Target, the cold-shock DNA-binding domain protein from Alicyclobacillus: MQRGVICFVHPNGRQGVLRVRGGWDLPFDAADCAALGHVRPGDHVAFDVMQTPEGPVAYNLIRRR

Starting antibody Fv, with heavy (H:) and light (L:) chains each numbered sequentially: VH: QVQLVQSGAEVKKPGSSVKVSCKASGYTSTRYYINWVRQAPGQGLEYLGIINFFGLIANYNEKFKGRVTITADKSTSTAYMELSSLRSEDTAVYYCAREVLYYDPDAWGMDVWGQGTMVTVSS VL: DVVMTQSPLSLPVTLGQPASISCRSSQSLVDEDIPTSLYWFQQRPGQSPRRLIYQVSNRVSGVPDRFSGSGSGTDFTLKISRVEAEDVGVYYCMQDRLFLKTFGQGTKLEIK

Structure prediction before any mutation:
Amino acid sequence: MQRGVICFVHPNGRQGVLRVRGGWDLPFDAADCAALGHVRPGDHVAFDVMQTPEGPVAYNLIRRR
Amino acid sequence: QVQLVQSGAEVKKPGSSVKVSCKASGYTSTRYYINWVRQAPGQGLEYLGIINFFGLIANYNEKFKGRVTITADKSTSTAYMELSSLRSEDTAVYYCAREVLYYDPDAWGMDVWGQGTMVTVSS
Amino acid sequence: DVVMTQSPLSLPVTLGQPASISCRSSQSLVDEDIPTSLYWFQQRPGQSPRRLIYQVSNRVSGVPDRFSGSGSGTDFTLKISRVEAEDVGVYYCMQDRLFLKTFGQGTKLEIK
Repeated sequence: MQRGVICFVHPNGRQGVLRVRGGWDLPFDAADCAALGHVRPGDHVAFDVMQTPEGPVAYNLIRRR
Repeated sequence: QVQLVQSGAEVKKPGSSVKVSCKASGYTSTRYYINWVRQAPGQGLEYLGIINFFGLIANYNEKFKGRVTITADKSTSTAYMELSSLRSEDTAVYYCAREVLYYDPDAWGMDVWGQGTMVTVSS
Repeated sequence: DVVMTQSPLSLPVTLGQPASISCRSSQSLVDEDIPTSLYWFQQRPGQSPRRLIYQVSNRVSGVPDRFSGSGSGTDFTLKISRVEAEDVGVYYCMQDRLFLKTFGQGTKLEIK
């Protein structure tokens, strides 16, 4: 898993953008984050990366702090 | 190359609204942001907010929350910034600036700025 | 809010001499998981701002190597090793923590 920090969260609480260790951003889809609870800007997360035709996307988010 | 072209200068009365457009050209990806920054005459840069084009999620400087609305139209690659309840203090040049979501040393960050839109608020 | 404070606000420099601009943040910009998002911009007279430095010390492609950035925590510096006439303008630091960007007040560099 990679590590990053939540930057944006869509009002639906499931989608947004996080920043990775390299300093660039990834969109995320946190559909399975219901058990995790609501993610917020500033949360430190671990995640996996899925390649899509539109580019990489973060998924399987786990809150670390 | 990537260019940002903004709408023309505007003169507005206090209490009205202004909507500035920013059209992006010269690239095909939607994996970027448009930032909005203003500069009052003789003063420094002031951040207003940001929108991403892939999810159309906007985030705002708290100082302007409730008065600024940032939107985008993917089909025209155009971002918009609307400022309501205008005051004379809102007289400024308004800039848009692109920021990419991925590392690219040739297109990194807010290195692409629009030409600026002068908004004058006077009675 | 993270407040960015620059000094000096006005910087007259003799052509060919070094220049140094300080930027201090009200909070540490260090994070355990992401790099420090500290940027330097140049605004030449009558122009839109342009980015010079990203992530404290990395020059944007095409920026002359006489420009260098350094710092950590709350204290950051932009240096110009030998000022040229084209360097006249206003310089801003900016932090980008969680997309809540804030600029310093600007430092006006002039040739004396």

All structures here are modeled, so every effect on binding is a prediction rather than a measurement.

Q: What does H:Y103→E, in CDR-H3, do?

A: Predicted binding is essentially unchanged. Glutamate rests against target W24 just as tyrosine does, so this contact seems not to require a ring. The starting design remains the template, the best design so far and the basis for the next variant.

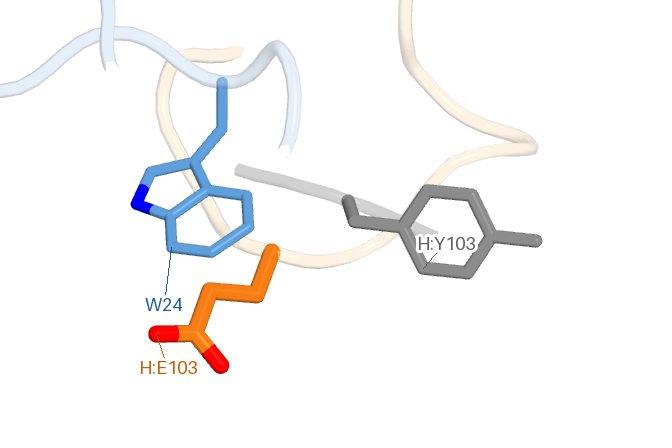
H:Y103→E beside target W24, with the old side chain gray, the new one orange and the target blue. Throughout, dashed lines are the polar contacts of just the one model drawn; the description keeps to bonds found in a majority of the models.

Q: How does L:D33→Q fare in CDR-L1?

A: It ranks lower. Aspartate touches target R3 and H44 and forms a salt bridge with R64. Glutamine cannot be placed reliably, but losing a negative charge beside two arginines is a plausible cost.

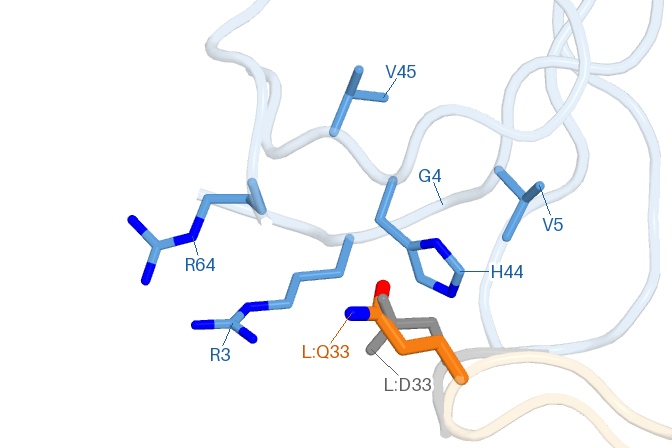
L:D33→Q near target R3, H44 and R64.

Q: What about H:Y33→F/L:D96→P, in CDR-H1 and CDR-L3?

A: The pair is computed to be unfavorable, and its pose is uncertain. In the template, H:Y33 lies against target F8, while L:D96 holds target R19 through a salt bridge and a backbone hydrogen bond. Proline has neither the charge nor a backbone NH, though this variant cannot separate the two mutations.

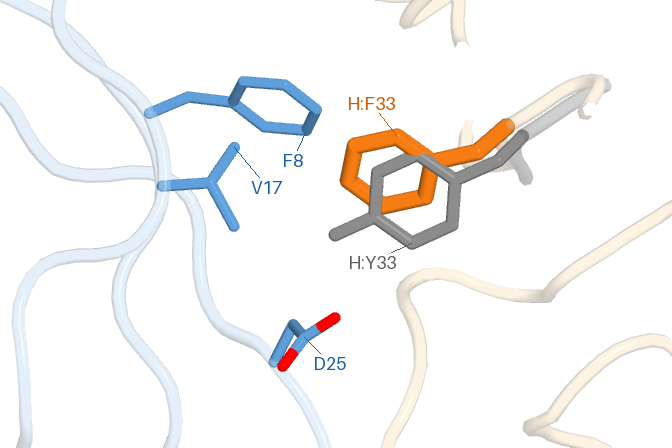
H:Y33→F overlaid on the template's pose, near target F8, V17 and D25.

Q: What happens with L:F99→H/L:K101→L, both in CDR-L3?

A: This variant is a poorer predicted binder. L:F99 sits against target C7, F8 and D25, whereas L:K101 has no consistent target partner. Without a dependable model of the variant, the contacts cannot tell us which mutation matters.

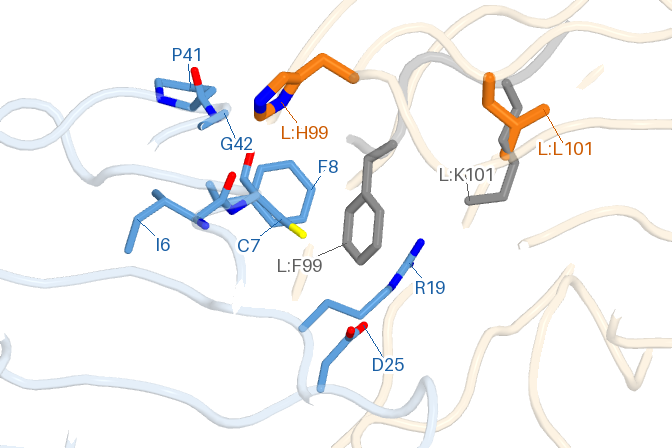
L:F99→H/L:K101→L overlaid on the template's pose, near target C7, F8, R19 and D25.

Q: Where does L:D31→R/L:P35→A, in CDR-L1, rank?

A: It ranks lower, with no clear binding geometry. L:D31 hydrogen-bonds to target H44, and L:P35 lies along target R21, G22 and G23. Arginine may be repelled by this basic region, or alanine may loosen the loop.

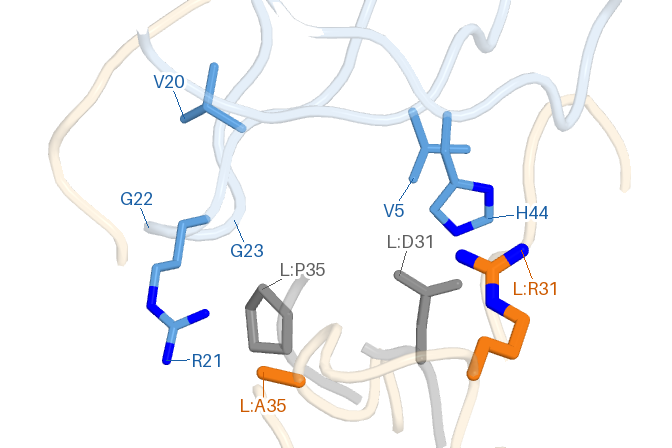
L:D31→R/L:P35→A overlaid on the template's pose, near target R21, G22, G23 and H44.

Q: Suppose we make H:Y33→F/H:L101→Y, in CDR-H1 and CDR-H3?

A: Predicted binding is about the same, and the template stays. Phenylalanine keeps the contact with target F8 and also reaches V17 and D25, while H:Y101 meets target D25 as leucine does. Since H:Y33→F is tolerated here, L:D96→P becomes the likelier cause of the earlier loss.

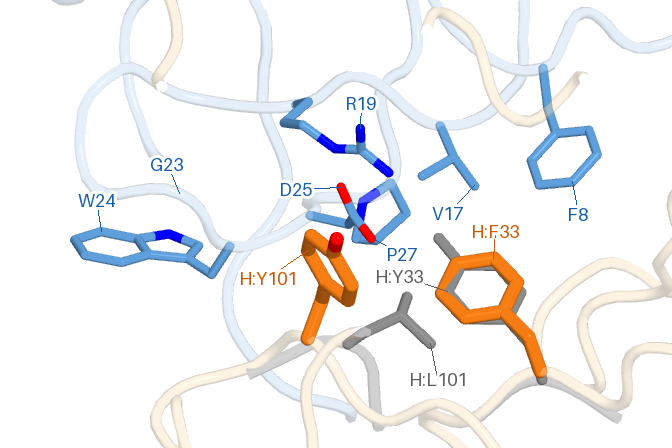
H:Y33→F/H:L101→Y near target F8, V17 and D25.

Q: And L:D31→Y/L:P35→Q, back in CDR-L1?

A: Predicted binding is reduced, and neither new side chain can be located with confidence. The contacts with target H44 and with R21 through G23 are again both at stake, so either mutation could be responsible.

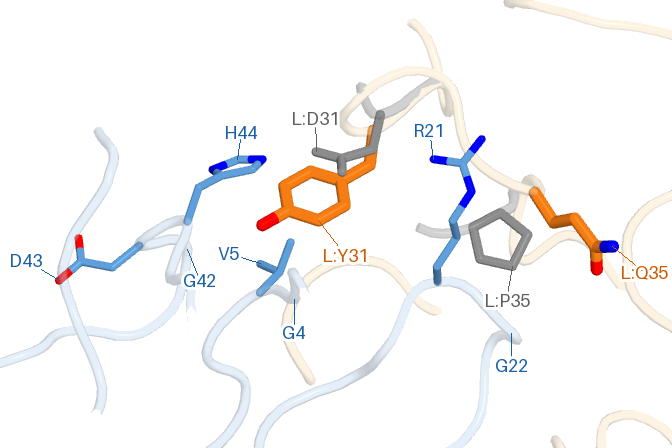
L:D31→Y/L:P35→Q overlaid on the template's pose, near target V5, R21, G22 and H44.

Q: What does L:D31→M do alone?

A: It ranks about level with the template and is not kept. Methionine gives up the hydrogen bond to target H44 and only grazes V5. That bond appears dispensable, which turns suspicion toward the loss of L:P35 in the two CDR-L1 pairs, without clearing arginine or tyrosine.

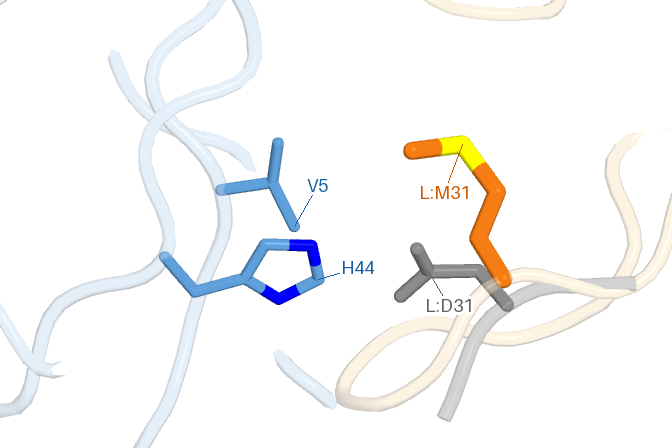
L:D31→M near target V5 and H44.

Q: How about H:Y103→W, in CDR-H3?

A: It is predicted to weaken binding. Tyrosine leans on target W24, but tryptophan's placement is unresolved. Given that glutamate is tolerated, the larger double ring may be hard to accommodate.

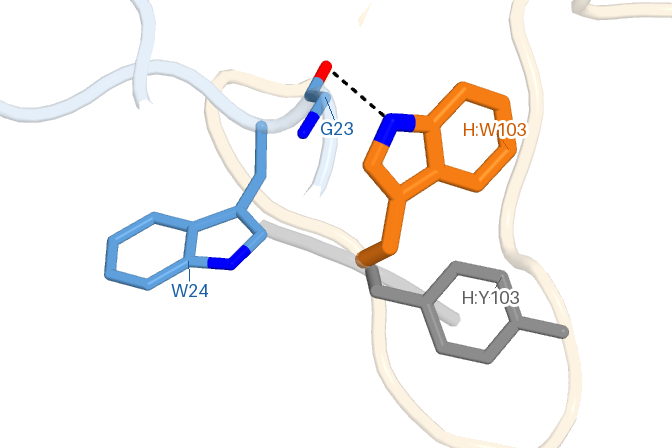
H:Y103→W near target G23 and W24.

Q: What follows from L:F99→N, in CDR-L3?

A: Predicted binding is improved, and this variant becomes the template. Asparagine still touches target F8, loses C7, and adds hydrogen bonds to R19 and D25. A polar side chain probably suits these charged neighbors better than a phenyl ring, which cannot make such bonds.

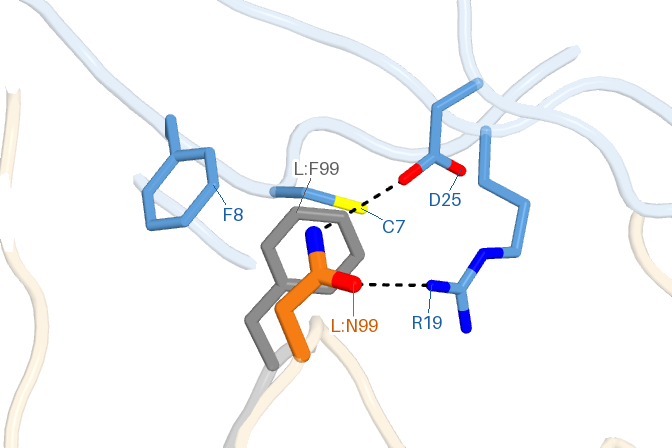
L:F99→N among target C7, F8, R19 and D25.

Q: What is the effect of L:P35→G by itself, in CDR-L1?

A: The variant ranks far lower and has no trustworthy pose. In this template, proline fits against target G22 and G23. Glycine removes that packing surface and frees the backbone, so proline's shape or rigidity likely matters, consistent with both earlier pairs that replace it.

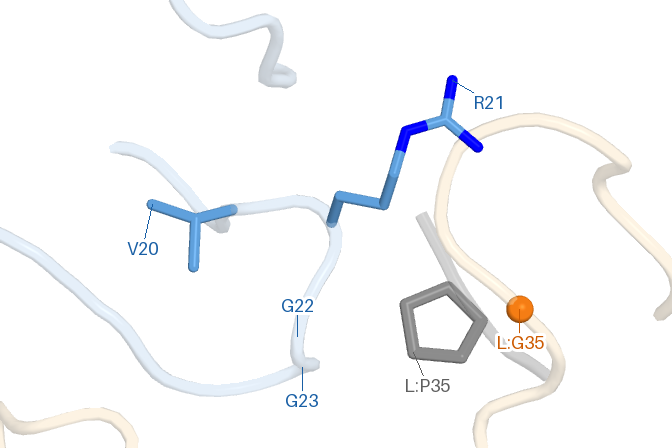
L:P35→G overlaid on the template's pose, near target R21, G22 and G23.

Q: How does H:Y33→W/H:Y102→R, in CDR-H1 and CDR-H3, compare?

A: It is a much poorer predicted binder. H:Y33 now contacts target F8 and hydrogen-bonds to D25, while H:Y102 only brushes target W24 and D25. Tryptophan might crowd the first site, or arginine might disturb CDR-H3, but the model is too uncertain to say.

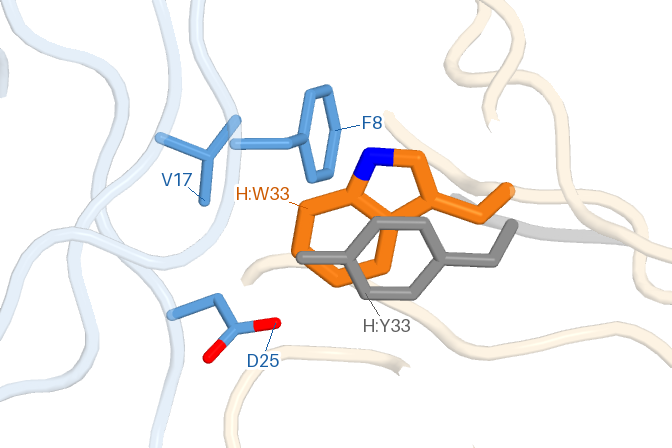
H:Y33→W near target F8, V17 and D25.

Q: What do we get from H:G55→F/H:Y103→E, in CDR-H2 and CDR-H3?

A: The variant ranks higher, and both mutations enter the template. Where glycine makes no lasting contact, phenylalanine reaches target Q15, G16 and F28. Glutamate keeps the contact with target W24. Elsewhere, H:R31 gains packing against target P56 and H:I57 against target V9, while H:F54 loses target V17 and H:L101 loses a backbone hydrogen bond to target D25. Because H:Y103→E alone is neutral in the starting design, the added aromatic surface probably supplies the gain.

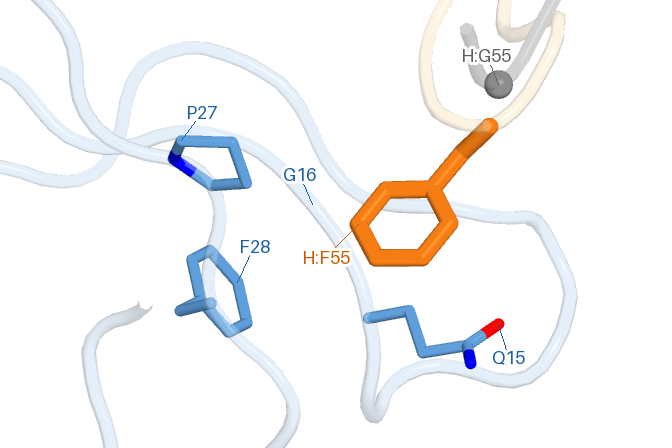
H:G55→F near target Q15, G16, P27 and F28.

Q: What about L:E32→R/L:L98→D, in CDR-L1 and CDR-L3?

A: Predicted binding is sharply reduced, leaving no reliable pose. L:E32 forms salt bridges with target R64 and R65, and L:L98 touches target V5. One mutation reverses a complementary charge and the other puts a charge at a hydrophobic contact, so either could be costly.

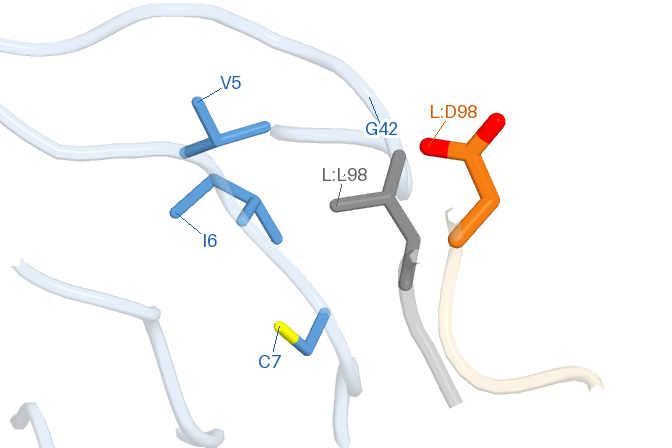
L:L98→D overlaid on the template's pose, near target V5, I6, C7 and G42.

Q: How does H:R31→P/L:D31→Y, in CDR-H1 and CDR-L1, turn out?

A: It is computed to be strongly unfavorable. H:R31 lies across target P27, G55 and P56 and hydrogen-bonds to the backbone of E54 and P56, a reach that proline lacks. However, tyrosine also replaces the aspartate facing target H44, and the variant's geometry is unclear, so the loss cannot be assigned to one mutation.

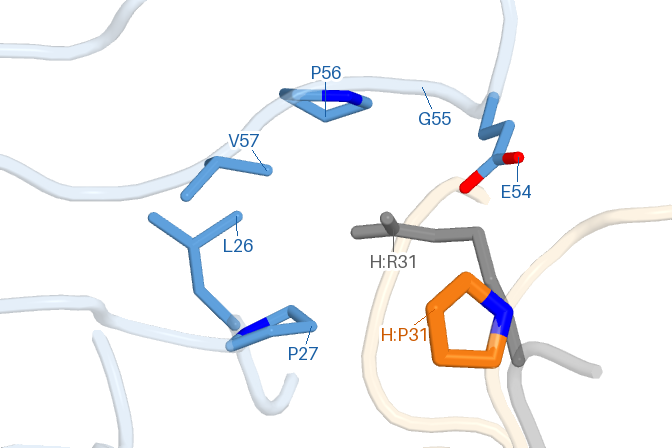
H:R31→P overlaid on the template's pose, near target P27, E54, G55 and P56.

Q: Suppose we combine H:L101→M/L:N99→H, in CDR-H3 and CDR-L3?

A: Together they are predicted to strengthen binding, and both are carried forward. Asparagine in the preceding template touches only target F8, whereas histidine contacts C7 and F8 and hydrogen-bonds to R19 and D25. Methionine drops leucine's contact with target V17 but stays against D25, and the backbone hydrogen bond to D25 returns. H:R31 also gains a bond to the backbone of target G55 and H:F55 reaches target P27, while H:Y33 loses its packing against target D25.

Histidine seems to offer both ring packing and polarity, although neither mutation is isolated. Its earlier poor showing may reflect the accompanying L:K101→L or the different template.

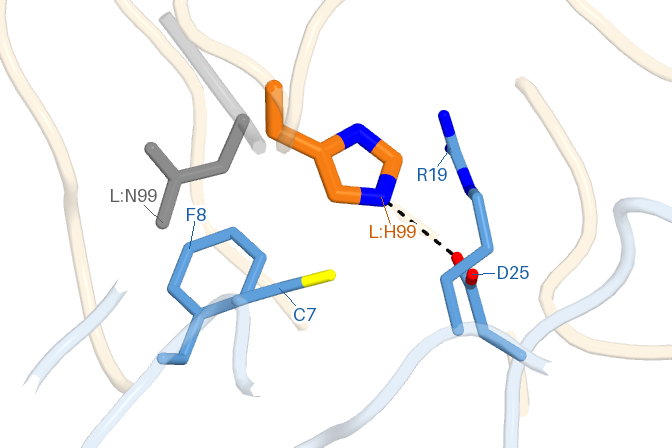
L:N99→H among target C7, F8, R19 and D25.

Q: What does H:W108→H do in CDR-H3?

A: Predicted binding is roughly unchanged, so the template keeps tryptophan. The smaller ring still meets target G23 and W24. Nearby changes may offset one another: H:F55 gains target H10 and V17, for example, while H:I50 loses target F8 and H:M101 loses its backbone bond to target D25.

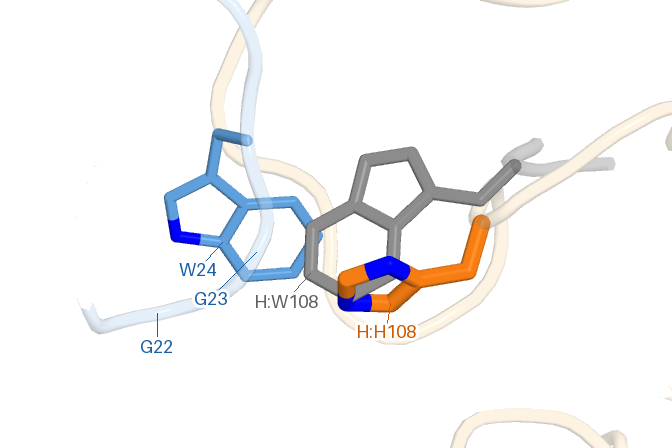
H:W108→H near target G22, G23 and W24.

The best design overall carries H:G55→F/H:L101→M/H:Y103→E/L:F99→H and is a far better predicted binder than the start, with a confidently modeled interface: VH: QVQLVQSGAEVKKPGSSVKVSCKASGYTSTRYYINWVRQAPGQGLEYLGIINFFFLIANYNEKFKGRVTITADKSTSTAYMELSSLRSEDTAVYYCAREVMYEDPDAWGMDVWGQGTMVTVSS VL: DVVMTQSPLSLPVTLGQPASISCRSSQSLVDEDIPTSLYWFQQRPGQSPRRLIYQVSNRVSGVPDRFSGSGSGTDFTLKISRVEAEDVGVYYCMQDRLHLKTFGQGTKLEIK

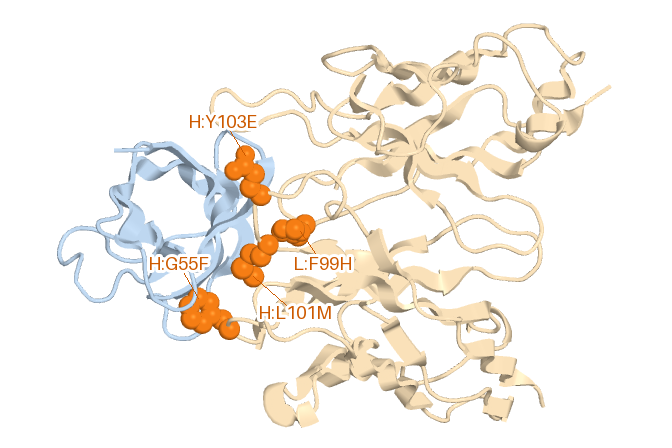
The final complex, with the target pale blue, the binder pale orange and the side chains that differ from the start as orange spheres.

So what does this target want from a binder? The predictions favor a polar residue at L:99, such as histidine, that can sit against target F8 while hydrogen-bonding to R19 and D25. Around it, they favor keeping L:D96 opposite target R19, tyrosine or possibly phenylalanine at H:33, and H:M101 alongside target D25. They also favor an aromatic ring at H:55 against target Q15, G16 and P27, arginine at H:31 for the target's E54 to P56 backbone, acids at L:32 and L:33 facing the target's arginines, and proline at L:35 against target G22 and G23.

There is latitude for methionine at L:31, glutamate at H:103 and histidine at H:108. Single mutations argue against glycine at L:35, glutamine at L:33 and tryptophan at H:103. Paired mutations warn, less specifically, against proline at H:31 or L:96, extra bulk at H:33, a positive charge at L:32 and an acid at L:98.